A glutamate in a surface loop, flanked by a tyrosine and a glycine, marks the site studied here on a DUF4911 domain-containing protein from Desulfitibacter. The binder is an antibody Fv. Structures and binding outcomes alike come from a computed assessment of the interface, not from measurement.

Target sequence: MNFDKEISILVKVATSEIDFLNKILEGYEGTALVTTENPQEGLVRLYTALSMKTMLLELLQKLPREVKVIDITE

Starting design: VH: QVQLQQPGAELVRPGASVKLSCKASGYTSIFATVNWFKQRPDQGLEWIGRIFPHNGVVHYNQKFKDKAILTVDRSSSTAYMQLSSLTSEDSAVYYCTRYDFYITYSGGGGYWGQGTSVTVSS VL: DVVMTQTPLSLPVSLGDQASISCRSSQTLQDRRRLTQLHWYLQKPGQSPKLLIYKISNRASGVPDRFSGSGSGTDFTLKISRVEAEDLGVYFCSQVLLSFRTFGGGTKLEIK

In silico complex, binder last:
Amino acid sequence: MNFDKEISILVKVATSEIDFLNKILEGYEGTALVTTENPQEGLVRLYTALSMKTMLLELLQKLPREVKVIDITE
Amino acid sequence: QVQLQQPGAELVRPGASVKLSCKASGYTSIFATVNWFKQRPDQGLEWIGRIFPHNGVVHYNQKFKDKAILTVDRSSSTAYMQLSSLTSEDSAVYYCTRYDFYITYSGGGGYWGQGTSVTVSS
Amino acid sequence: DVVMTQTPLSLPVSLGDQASISCRSSQTLQDRRRLTQLHWYLQKPGQSPKLLIYKISNRASGVPDRFSGSGSGTDFTLKISRVEAEDLGVYFCSQVLLSFRTFGGGTKLEIK
């Protein structure tokens, strides 16, 4: 199986933390692609592989910033 | 910073197995990933797979799923790759890398070992 | 499988020349945001590969500004404005799609 299913995770963060989230998640490892959907509301969508879902959710929970998961689209 | 220690060379016979090590030194994040790559002379790099040291989950390139087994020993901070049923096609330099996406982001490609040269010869 | 094709395979240059290396991907499986995970590495003789450019055009830390990356869709280019001796070695492009990564076959930059 050469491909993994794409999913997205909608999160809410303080607007001042969007750049931090980009830097942590969009490194060369391909953990997630970060897209800001509503910067005024701090709404950010993370695109990732289904196989990465559990690791990404665990990472978000353990960040030293509050990240609220709003929705997961599989 | 994190440095990865790999043995320099392994000489093995066809049909045998070899277990390559990749030991971290210095500070290491609990959310690191370890990747393994194969490089043959005059060839590009091939990605073999990735292991998450935190939970031991492994993702393999399908080409290598019957050749390589990735493991980690968290108590010694050492990742391992076992290669089995060796043939001359397995003669290559094998690199391990670690990426520390929680603590270290520098715009770099993570941390690379110096590579282990595996020679399969009768 | 995404195949990355590099051209040329060998690029002889004189010091001070411009150099241009091409990388082409075989397919676009997701929107262009996923293809922006295209990276360039340099492997100098006797060394491990080192990240040079990430996400098409961003220079890694410590990389001189004579290196630039560009491209979109399936076609990507690395340019060196004035080749120096320290730039000699093998250049690889790499992509990451849904956590899987593939590499081009390499381009050897060498003295004419």
């Amino acid at each position: 199986m050469n491909f993994d299913k794409e999913i997205s995770i909608l999160v809410k963060v303080a607007t001042s933390e969007i750049d931090f989230l980009n830097k942590i998640l969009e490194g060369y490892e391909g953990t997630a692609l970060v897209t800001t959907e509503n910067p005024q509301e701090g709404l950010v969508r993370l695109y990732t592989a289904l196989s990465m879902k559990t690791m990404l959710l665990e990472l978000l929970q353990k960040l030293p910033r509050e990240v609220k998961v709003i929705d997961i689209t599989e | 910073q994190v440095q990865l220690q790999q043995p320099g060379a392994e000489l093995v016979r066809p049909g045998a197995s070899v277990k390559l090590s990749c030991k971290a030194s210095g500070y290491t994040s609990i959310f690191a990933t370890v990747n393994w790559f194969k490089q043959r002379p005059d060839q590009g790099l091939e990605w073999i797979g990735r292991i998450f040291p935190h939970n031991g989950v492994v993702h393999y390139n399908q080409k290598f799923k019957d050749k390589a087994i990735l493991t980690v020993d968290r108590s010694s901070s050492t990742a391992y790759m076992q290669l089995s049923s060796l043939t001359s096609e397995d003669s290559a330099v094998y690199y391990c890398t670690r990426y520390d996406f929680y603590i270290t982001y520098s715009g770099g490609g993570g941390y690379w070992g110096q590579g282990t040269s595996v020679t399969v010869s009768s | 499988d995404v195949v990355m094709t590099q051209t040329p395979l060998s690029l002889p240059v004189s010091l001070g020349d411009q150099a241009s290396i091409s990388c082409r991907s075989s397919q676009t499986l997701q929107d262009r945001r996923r293809l922006t995970q295209l990276h360039w590495y340099l492997q100098k003789p006797g060394q491990s590969p080192k990240l040079l450019i990430y996400k098409i055009s961003n220079r890694a830390s410590g990389v001189p500004d004579r290196f630039s990356g560009s491209g979109s869709g399936t076609d990507f280019t690395l340019k060196i404005s004035r080749v120096e001796a320290e730039d000699l070695g093998v250049y690889f492009c790499s992509q990451v799609l849904l956590s899987f990564r593939t590499f081009g076959g390499g381009t050897k930059l060498e003295i004419k």

Numbering is sequential along each chain. Binder residues are marked VH or VL, and unmarked residues belong to the target. Initially, the loop glutamate E29 meets VH T33, VH N35 and VL R101. VH aromatics cover the helix bearing M52, M55 and L59, while VL reaches strand residues E6, L33 and Y47.

## Mutant 1: VH 104 and 108

CDR-H3 of VH receives two replacements, T to S at position 104 and G to N at position 108. The threonine has no steady target contact, and the glycine only grazes Y28.

The mutant is a better predicted binder and becomes the current lead, carrying both replacements forward. Neither new residue holds a steady contact, although VL S99 gains a hydrogen bond to D4. The benefit may be indirect, through loop shape.

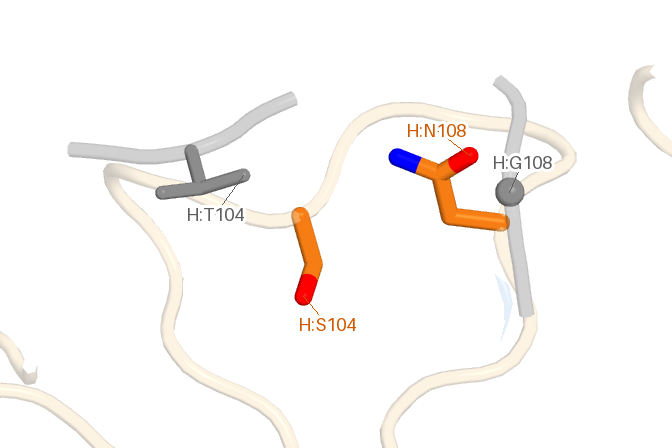
VH T104S and G108N, with no target residue near enough to draw; close-ups show old side chains in gray, new ones in orange and target residues in blue. Here and below, any dashes link polar atoms that lie close in one sampled model; a bond that most other predictions lack is treated as absent in the text.

## Mutant 2: VH 33 and 105

VH changes from T to S at position 33 (CDR-H1) and Y to R at position 105 (CDR-H3). The threonine hydrogen-bonds to E29 and rests against it, and the tyrosine lies on K23.

This mutant ranks far worse, with no reliable pose from which to read contacts. Serine keeps the hydroxyl but loses a methyl group that may orient it, while arginine could be repelled by K23.

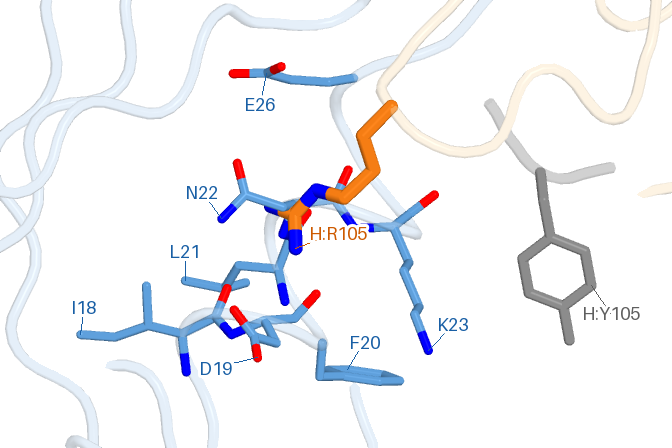
VH Y105R on the earlier design's pose, near target F20, K23 and E26.

## Mutant 3: VH 99 and VL 34

The replacements are Y to F at VH position 99 (CDR-H3) and R to Y at VL position 34 (CDR-L1). The original tyrosine contacts Y28 and E29. The arginine lies across E6, L33 and Y47, forming a salt bridge with E6.

The predicted effect is strongly negative, and the model cannot place the Fv with confidence. Losing a hydroxyl near E29 or a flexible cation near E6 could be responsible.

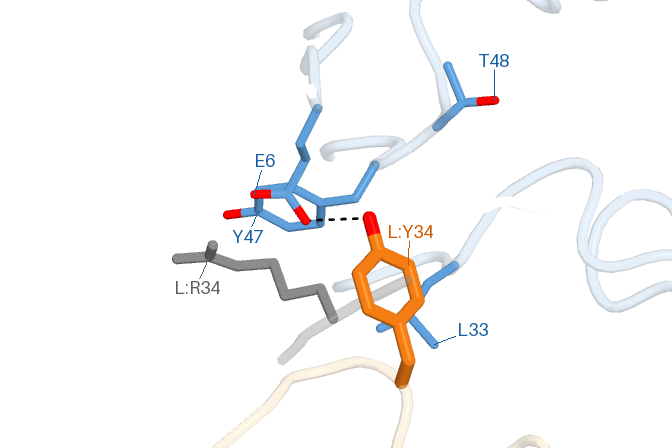
VL R34Y beside target E6, L33 and Y47.

## Mutant 4: VH 35 and 55

VH takes N to K at position 35 (CDR-H1) and N to H at position 55 (CDR-H2). These asparagines hydrogen-bond to E29 and E58, respectively.

By the model, the mutant is much less likely to bind, and its pose is uncertain. Lysine complements glutamate in charge but may be too long for the space around E29. Histidine may likewise miss the geometry needed to reach E58.

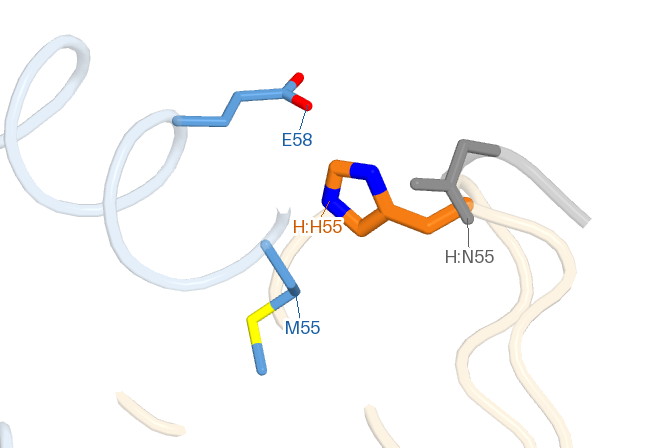
VH N55H beside target M55 and E58.

## Mutant 5: VH 31 and 52

In VH, the replacements are F to I at position 31 (CDR-H1) and F to N at position 52 (CDR-H2). The first ring covers M55, E58, L59 and K62, and the second covers M52 and M55.

The result is a far poorer predicted binder without a dependable pose. Isoleucine probably covers less of the helix, and asparagine's polar amide is an unlikely match for methionines.

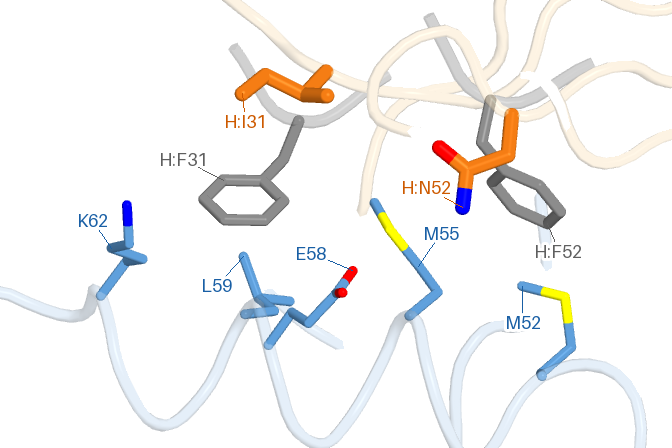
VH F31I and F52N on the earlier design's pose, near target M52, M55 and L59.

## Mutant 6: VH 31 and 33

CDR-H1 of VH changes from F to H at position 31 and T to N at position 33. The phenylalanine spans the helix from M55 to K62, and the threonine hydrogen-bonds to E29.

The ranking falls sharply, and no trustworthy complex emerges. Histidine offers a smaller, more polar ring to a partly hydrophobic surface, while asparagine may put its donor out of line with E29.

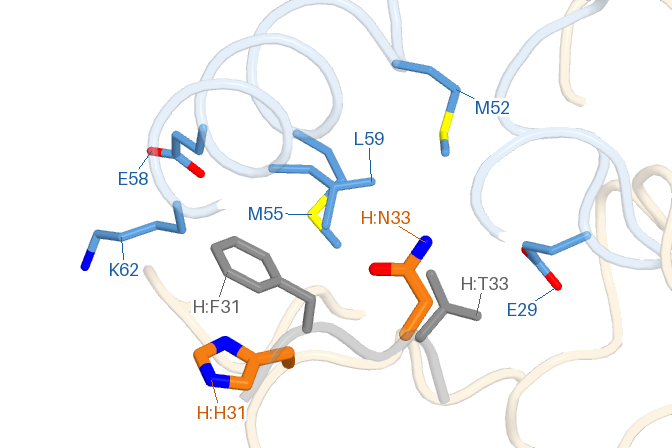
VH F31H and T33N on the earlier design's pose, near target E29, M55 and L59.

## Mutant 7: VH 52 and 102

Here VH carries F to V at position 52 and Y to E at position 102 (CDR-H3). The phenylalanine sits on M52 and M55, and the tyrosine on I24, L59 and L63.

Predicted binding is much poorer, leaving the pose unresolved. Valine may be too short to reach the methionines, and glutamate brings a charge to a hydrophobic patch.

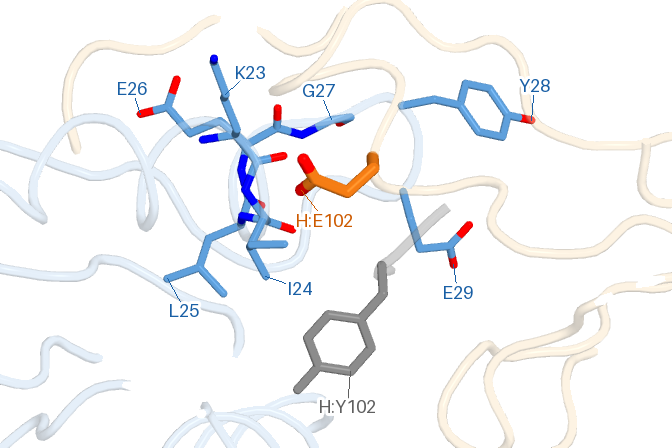
VH Y102E on the earlier design's pose, near target I24, E26 and Y28.

## Mutant 8: VH 99 and 109

This mutant combines Y to R at position 99 with G to S at position 109, both in CDR-H3 of VH. The tyrosine rests on Y28 and E29, and the glycine brushes Y28.

It ranks far below the current lead and has no credible pose. Arginine could pair with E29 but may not reproduce the ring's fit, and serine may crowd Y28 or restrict the binder's loop.

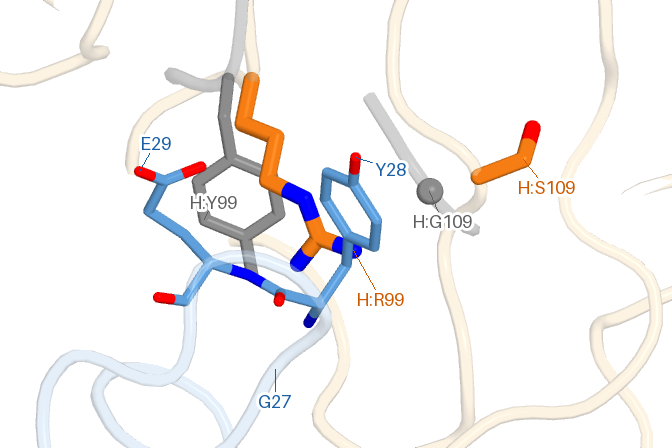
VH Y99R and G109S on the earlier design's pose, near target G27, Y28 and E29.

## Mutant 9: VL 55 and 100

VL receives K to G at position 55 (CDR-L2) and F to I at position 100 (CDR-L3). The lysine forms a salt bridge with E26, while the phenylalanine makes only marginal contact with N2.

The model finds binding far less likely and settles on no pose. Removing the salt bridge is the more obvious cost, although the ring may also support CDR-L3.

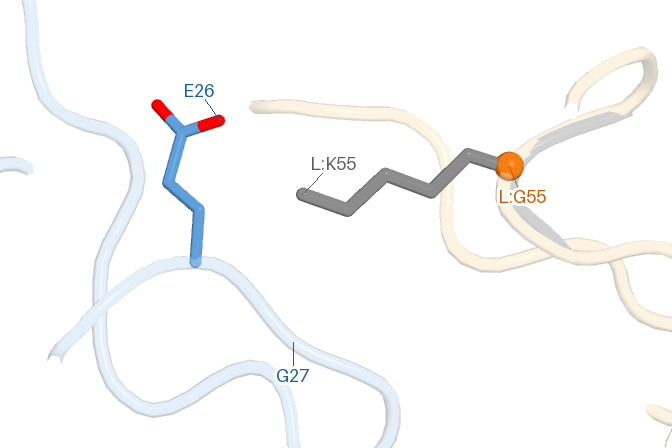
VL K55G on the earlier design's pose, near target E26 and G27.

## Mutant 10: VH 52 and VL 34

F to N at VH position 52 now accompanies R to G at VL position 34. The phenylalanine contacts M52 and M55, and the arginine contacts L33 and Y47 while pairing with E6.

The predicted effect is again large and negative, with no reliable placement. The pair probably weakens two separate patches, making one more polar and leaving the other uncovered.

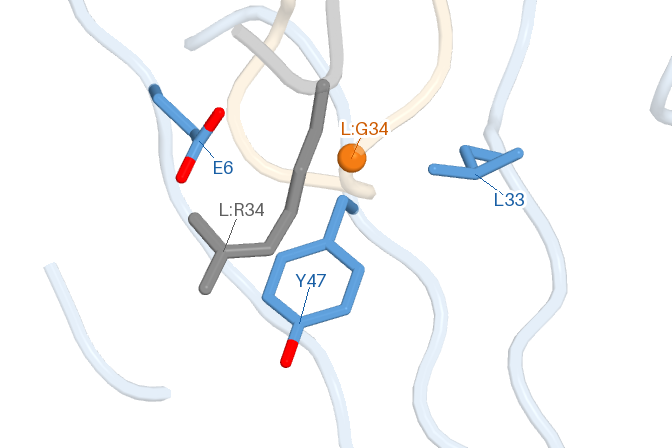
VL R34G on the earlier design's pose, near target E6, L33 and Y47.

## Mutant 11: VH 31 and VL 99

The replacements are F to Q at VH position 31 and S to H at VL position 99 (CDR-L3). The phenylalanine lies along M55, E58, L59 and K62, and the serine hydrogen-bonds to D4 and S51.

This is a much poorer predicted binder whose pose remains in doubt. Glutamine gives up hydrophobic surface, and histidine may be too bulky for the serine's polar niche.

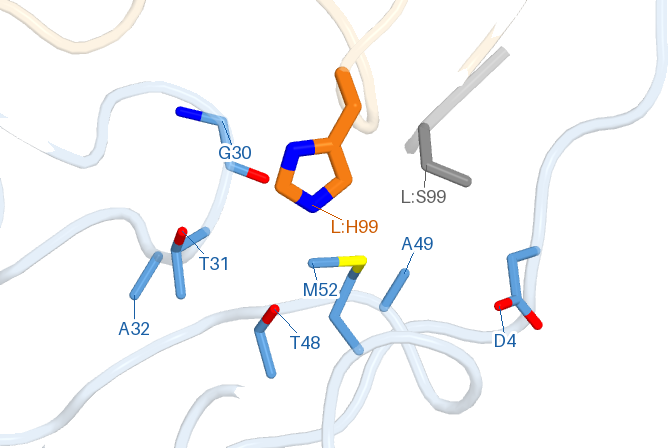
VL S99H near target D4, A49 and M52.

## Mutant 12: VH 31 and VL 101

F to V at VH position 31 is paired with R to F at VL position 101 (CDR-L3). The original phenylalanine covers M55, E58, L59 and K62, and the arginine forms a salt bridge with E29.

The mutant ranks worse. VH V31 keeps L59 and K62 but loses M55 and E58, and VL F101 only skims E29. Elsewhere, VL S99 gains contact with M52, while VL R34, VL L51 and VL L98 lose packing against E6, Y28 and K5, respectively. Reduced helix coverage and the missing salt bridge are both plausible causes.

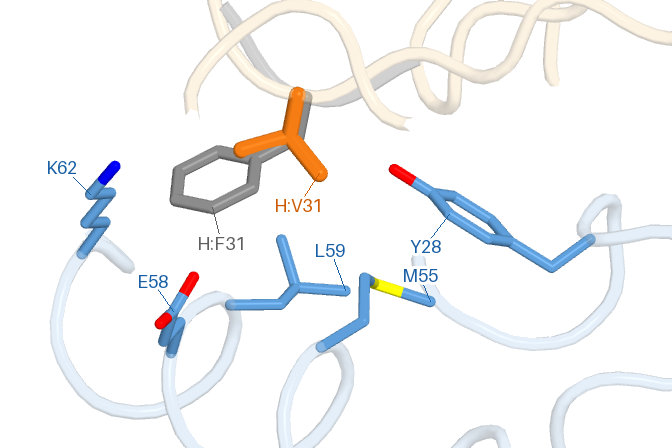
VH F31V near target M55, E58, L59 and K62.

## Mutant 13: VH 31 and VL 97

F to Q at VH position 31 returns, together with L to I at VL position 97 (CDR-L3). The phenylalanine spans M55 to K62, whereas the leucine has no steady target contact.

The predicted effect is negative. VH Q31 reaches L59 and K62 but not M55 or E58, which may explain the decline, and VL I97 forms no steady contact. Mutant 11 shares this glutamine and fares worse still, suggesting that its VL histidine adds a penalty.

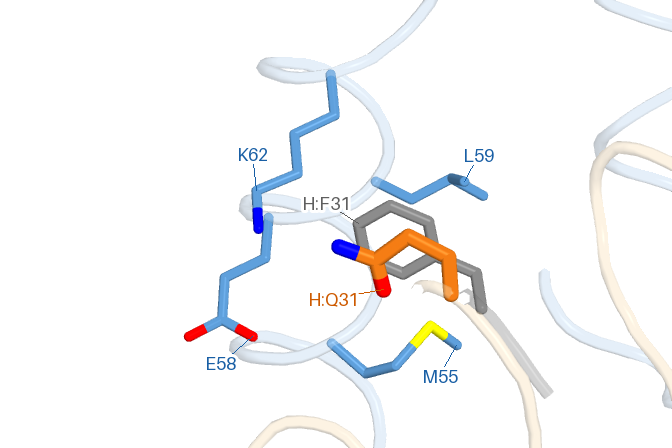
VH F31Q near target M55, E58, L59 and K62.

## Mutant 14: VH 50 and VL 34

Two arginines change, R to S at VH position 50 (CDR-H2) and R to F at VL position 34. The first forms a salt bridge with E29. The second forms one with E6 and also touches L33 and Y47.

Binding becomes far less likely by the model, which yields no convincing pose. Removing both positive charges probably leaves the Fv less suited to this acidic surface.

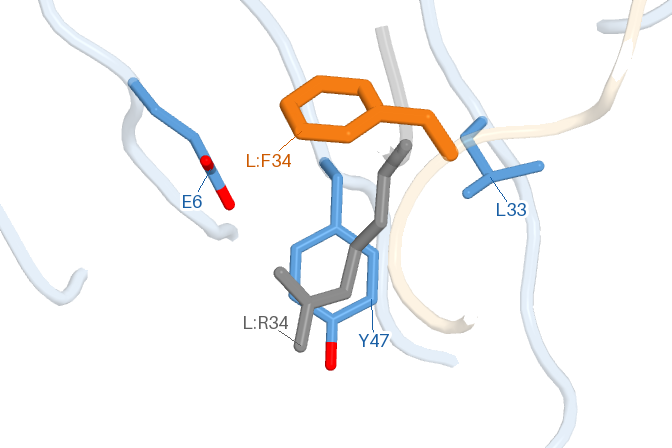
VL R34F beside target E6, L33 and Y47.

## Mutant 15: VH 52 and 106

VH takes F to L at position 52 and S to N at position 106 (CDR-H3). The phenylalanine rests on M52 and M55, and the serine lightly touches N22, K23, E26 and G27.

The mutant is a far better predicted binder and becomes the current lead, with both replacements retained. VH L52 keeps the methionine contacts, and VH N106 has no steady target contact. VH H54 now meets T54, VH V57 meets S51, and VH H59 leaves S51 to hydrogen-bond with the backbone of N2.

Leucine, longer than valine and less polar than asparagine, may preserve the packing while letting CDR-H2 settle closer, but its effect cannot be separated from that of VH N106. VL R34 loses its packing and salt bridge with E6, so that pairing appears dispensable here.

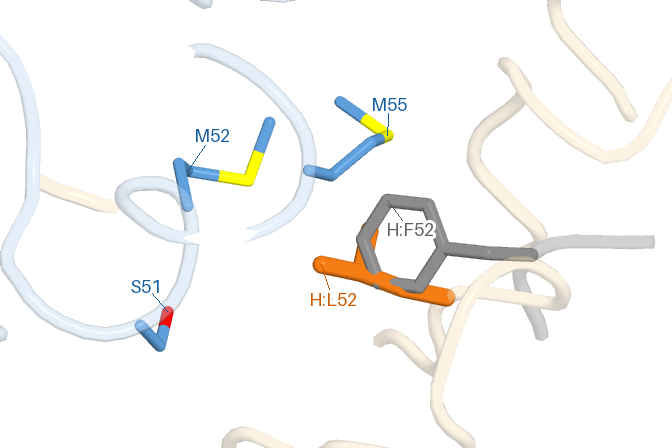
VH F52L beside target S51, M52 and M55.

## Mutant 16: VH 102 and 105

CDR-H3 of VH changes from Y to W at position 102 and Y to I at position 105. The first tyrosine contacts L59, and the second lies on K23 and I24.

This mutant ranks far worse than the current lead and cannot be confidently placed. Tryptophan may be too large, and isoleucine lacks a flat face to lay along K23.

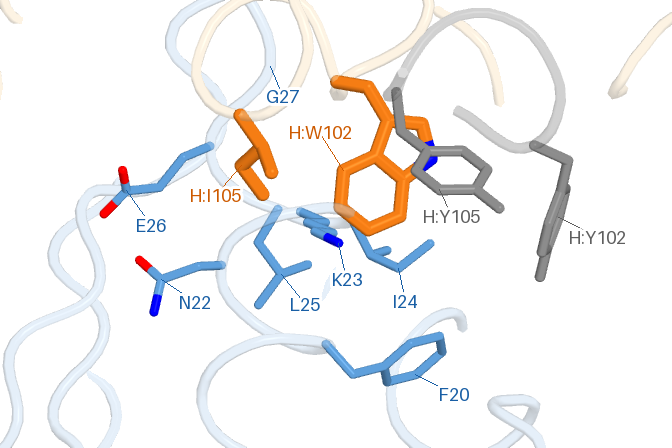
VH Y102W and Y105I on the earlier design's pose, near target K23, I24 and E26.

## The resulting design

Mutant 15 is the best overall, carrying VH F52L, T104S, S106N and G108N. It ranks far better than the start, with a moderately confident predicted interface.

Final design: VH: QVQLQQPGAELVRPGASVKLSCKASGYTSIFATVNWFKQRPDQGLEWIGRILPHNGVVHYNQKFKDKAILTVDRSSSTAYMQLSSLTSEDSAVYYCTRYDFYISYNGNGGYWGQGTSVTVSS VL: DVVMTQTPLSLPVSLGDQASISCRSSQTLQDRRRLTQLHWYLQKPGQSPKLLIYKISNRASGVPDRFSGSGSGTDFTLKISRVEAEDLGVYFCSQVLLSFRTFGGGTKLEIK

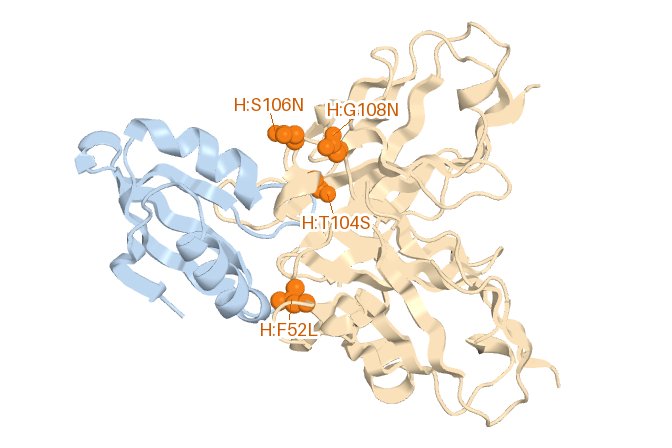
The final complex, with the target in pale blue, the binder in pale orange and side chains that differ from the start as orange spheres.

## What the predictions favor

Because replacements come in pairs, these preferences are inferences. At E29, the predictions favor a compact hydrogen-bond donor, VH T33, and a positive charge, VL R101. Neighbouring Y28 is surrounded by VH Y99, VL H39, VL L51 and VL Y54, while E26 pairs with VL K55.

The helical surfaces favor well-fitted hydrophobic and aromatic side chains: VH L52 on M52 and M55, VH F31 from M55 to K62, VH F101 and VH Y102 on L59, and VH Y105 on K23 and I24. VH H54 supplies a hydrogen bond to E58, and VL L98 and VL F100 cover the target's N-terminal segment around F3.

The predictions argue against smaller or more polar residues at VH 31, short or polar ones at VH 52, a negative charge at VH 102 and added bulk at VL 99. They also discourage stripping positive charges that face the glutamates, or assuming that an extra one will fit beside E29. The favored designs preserve the hydrophobic coverage and vary CDR-H3 where it makes little direct contact.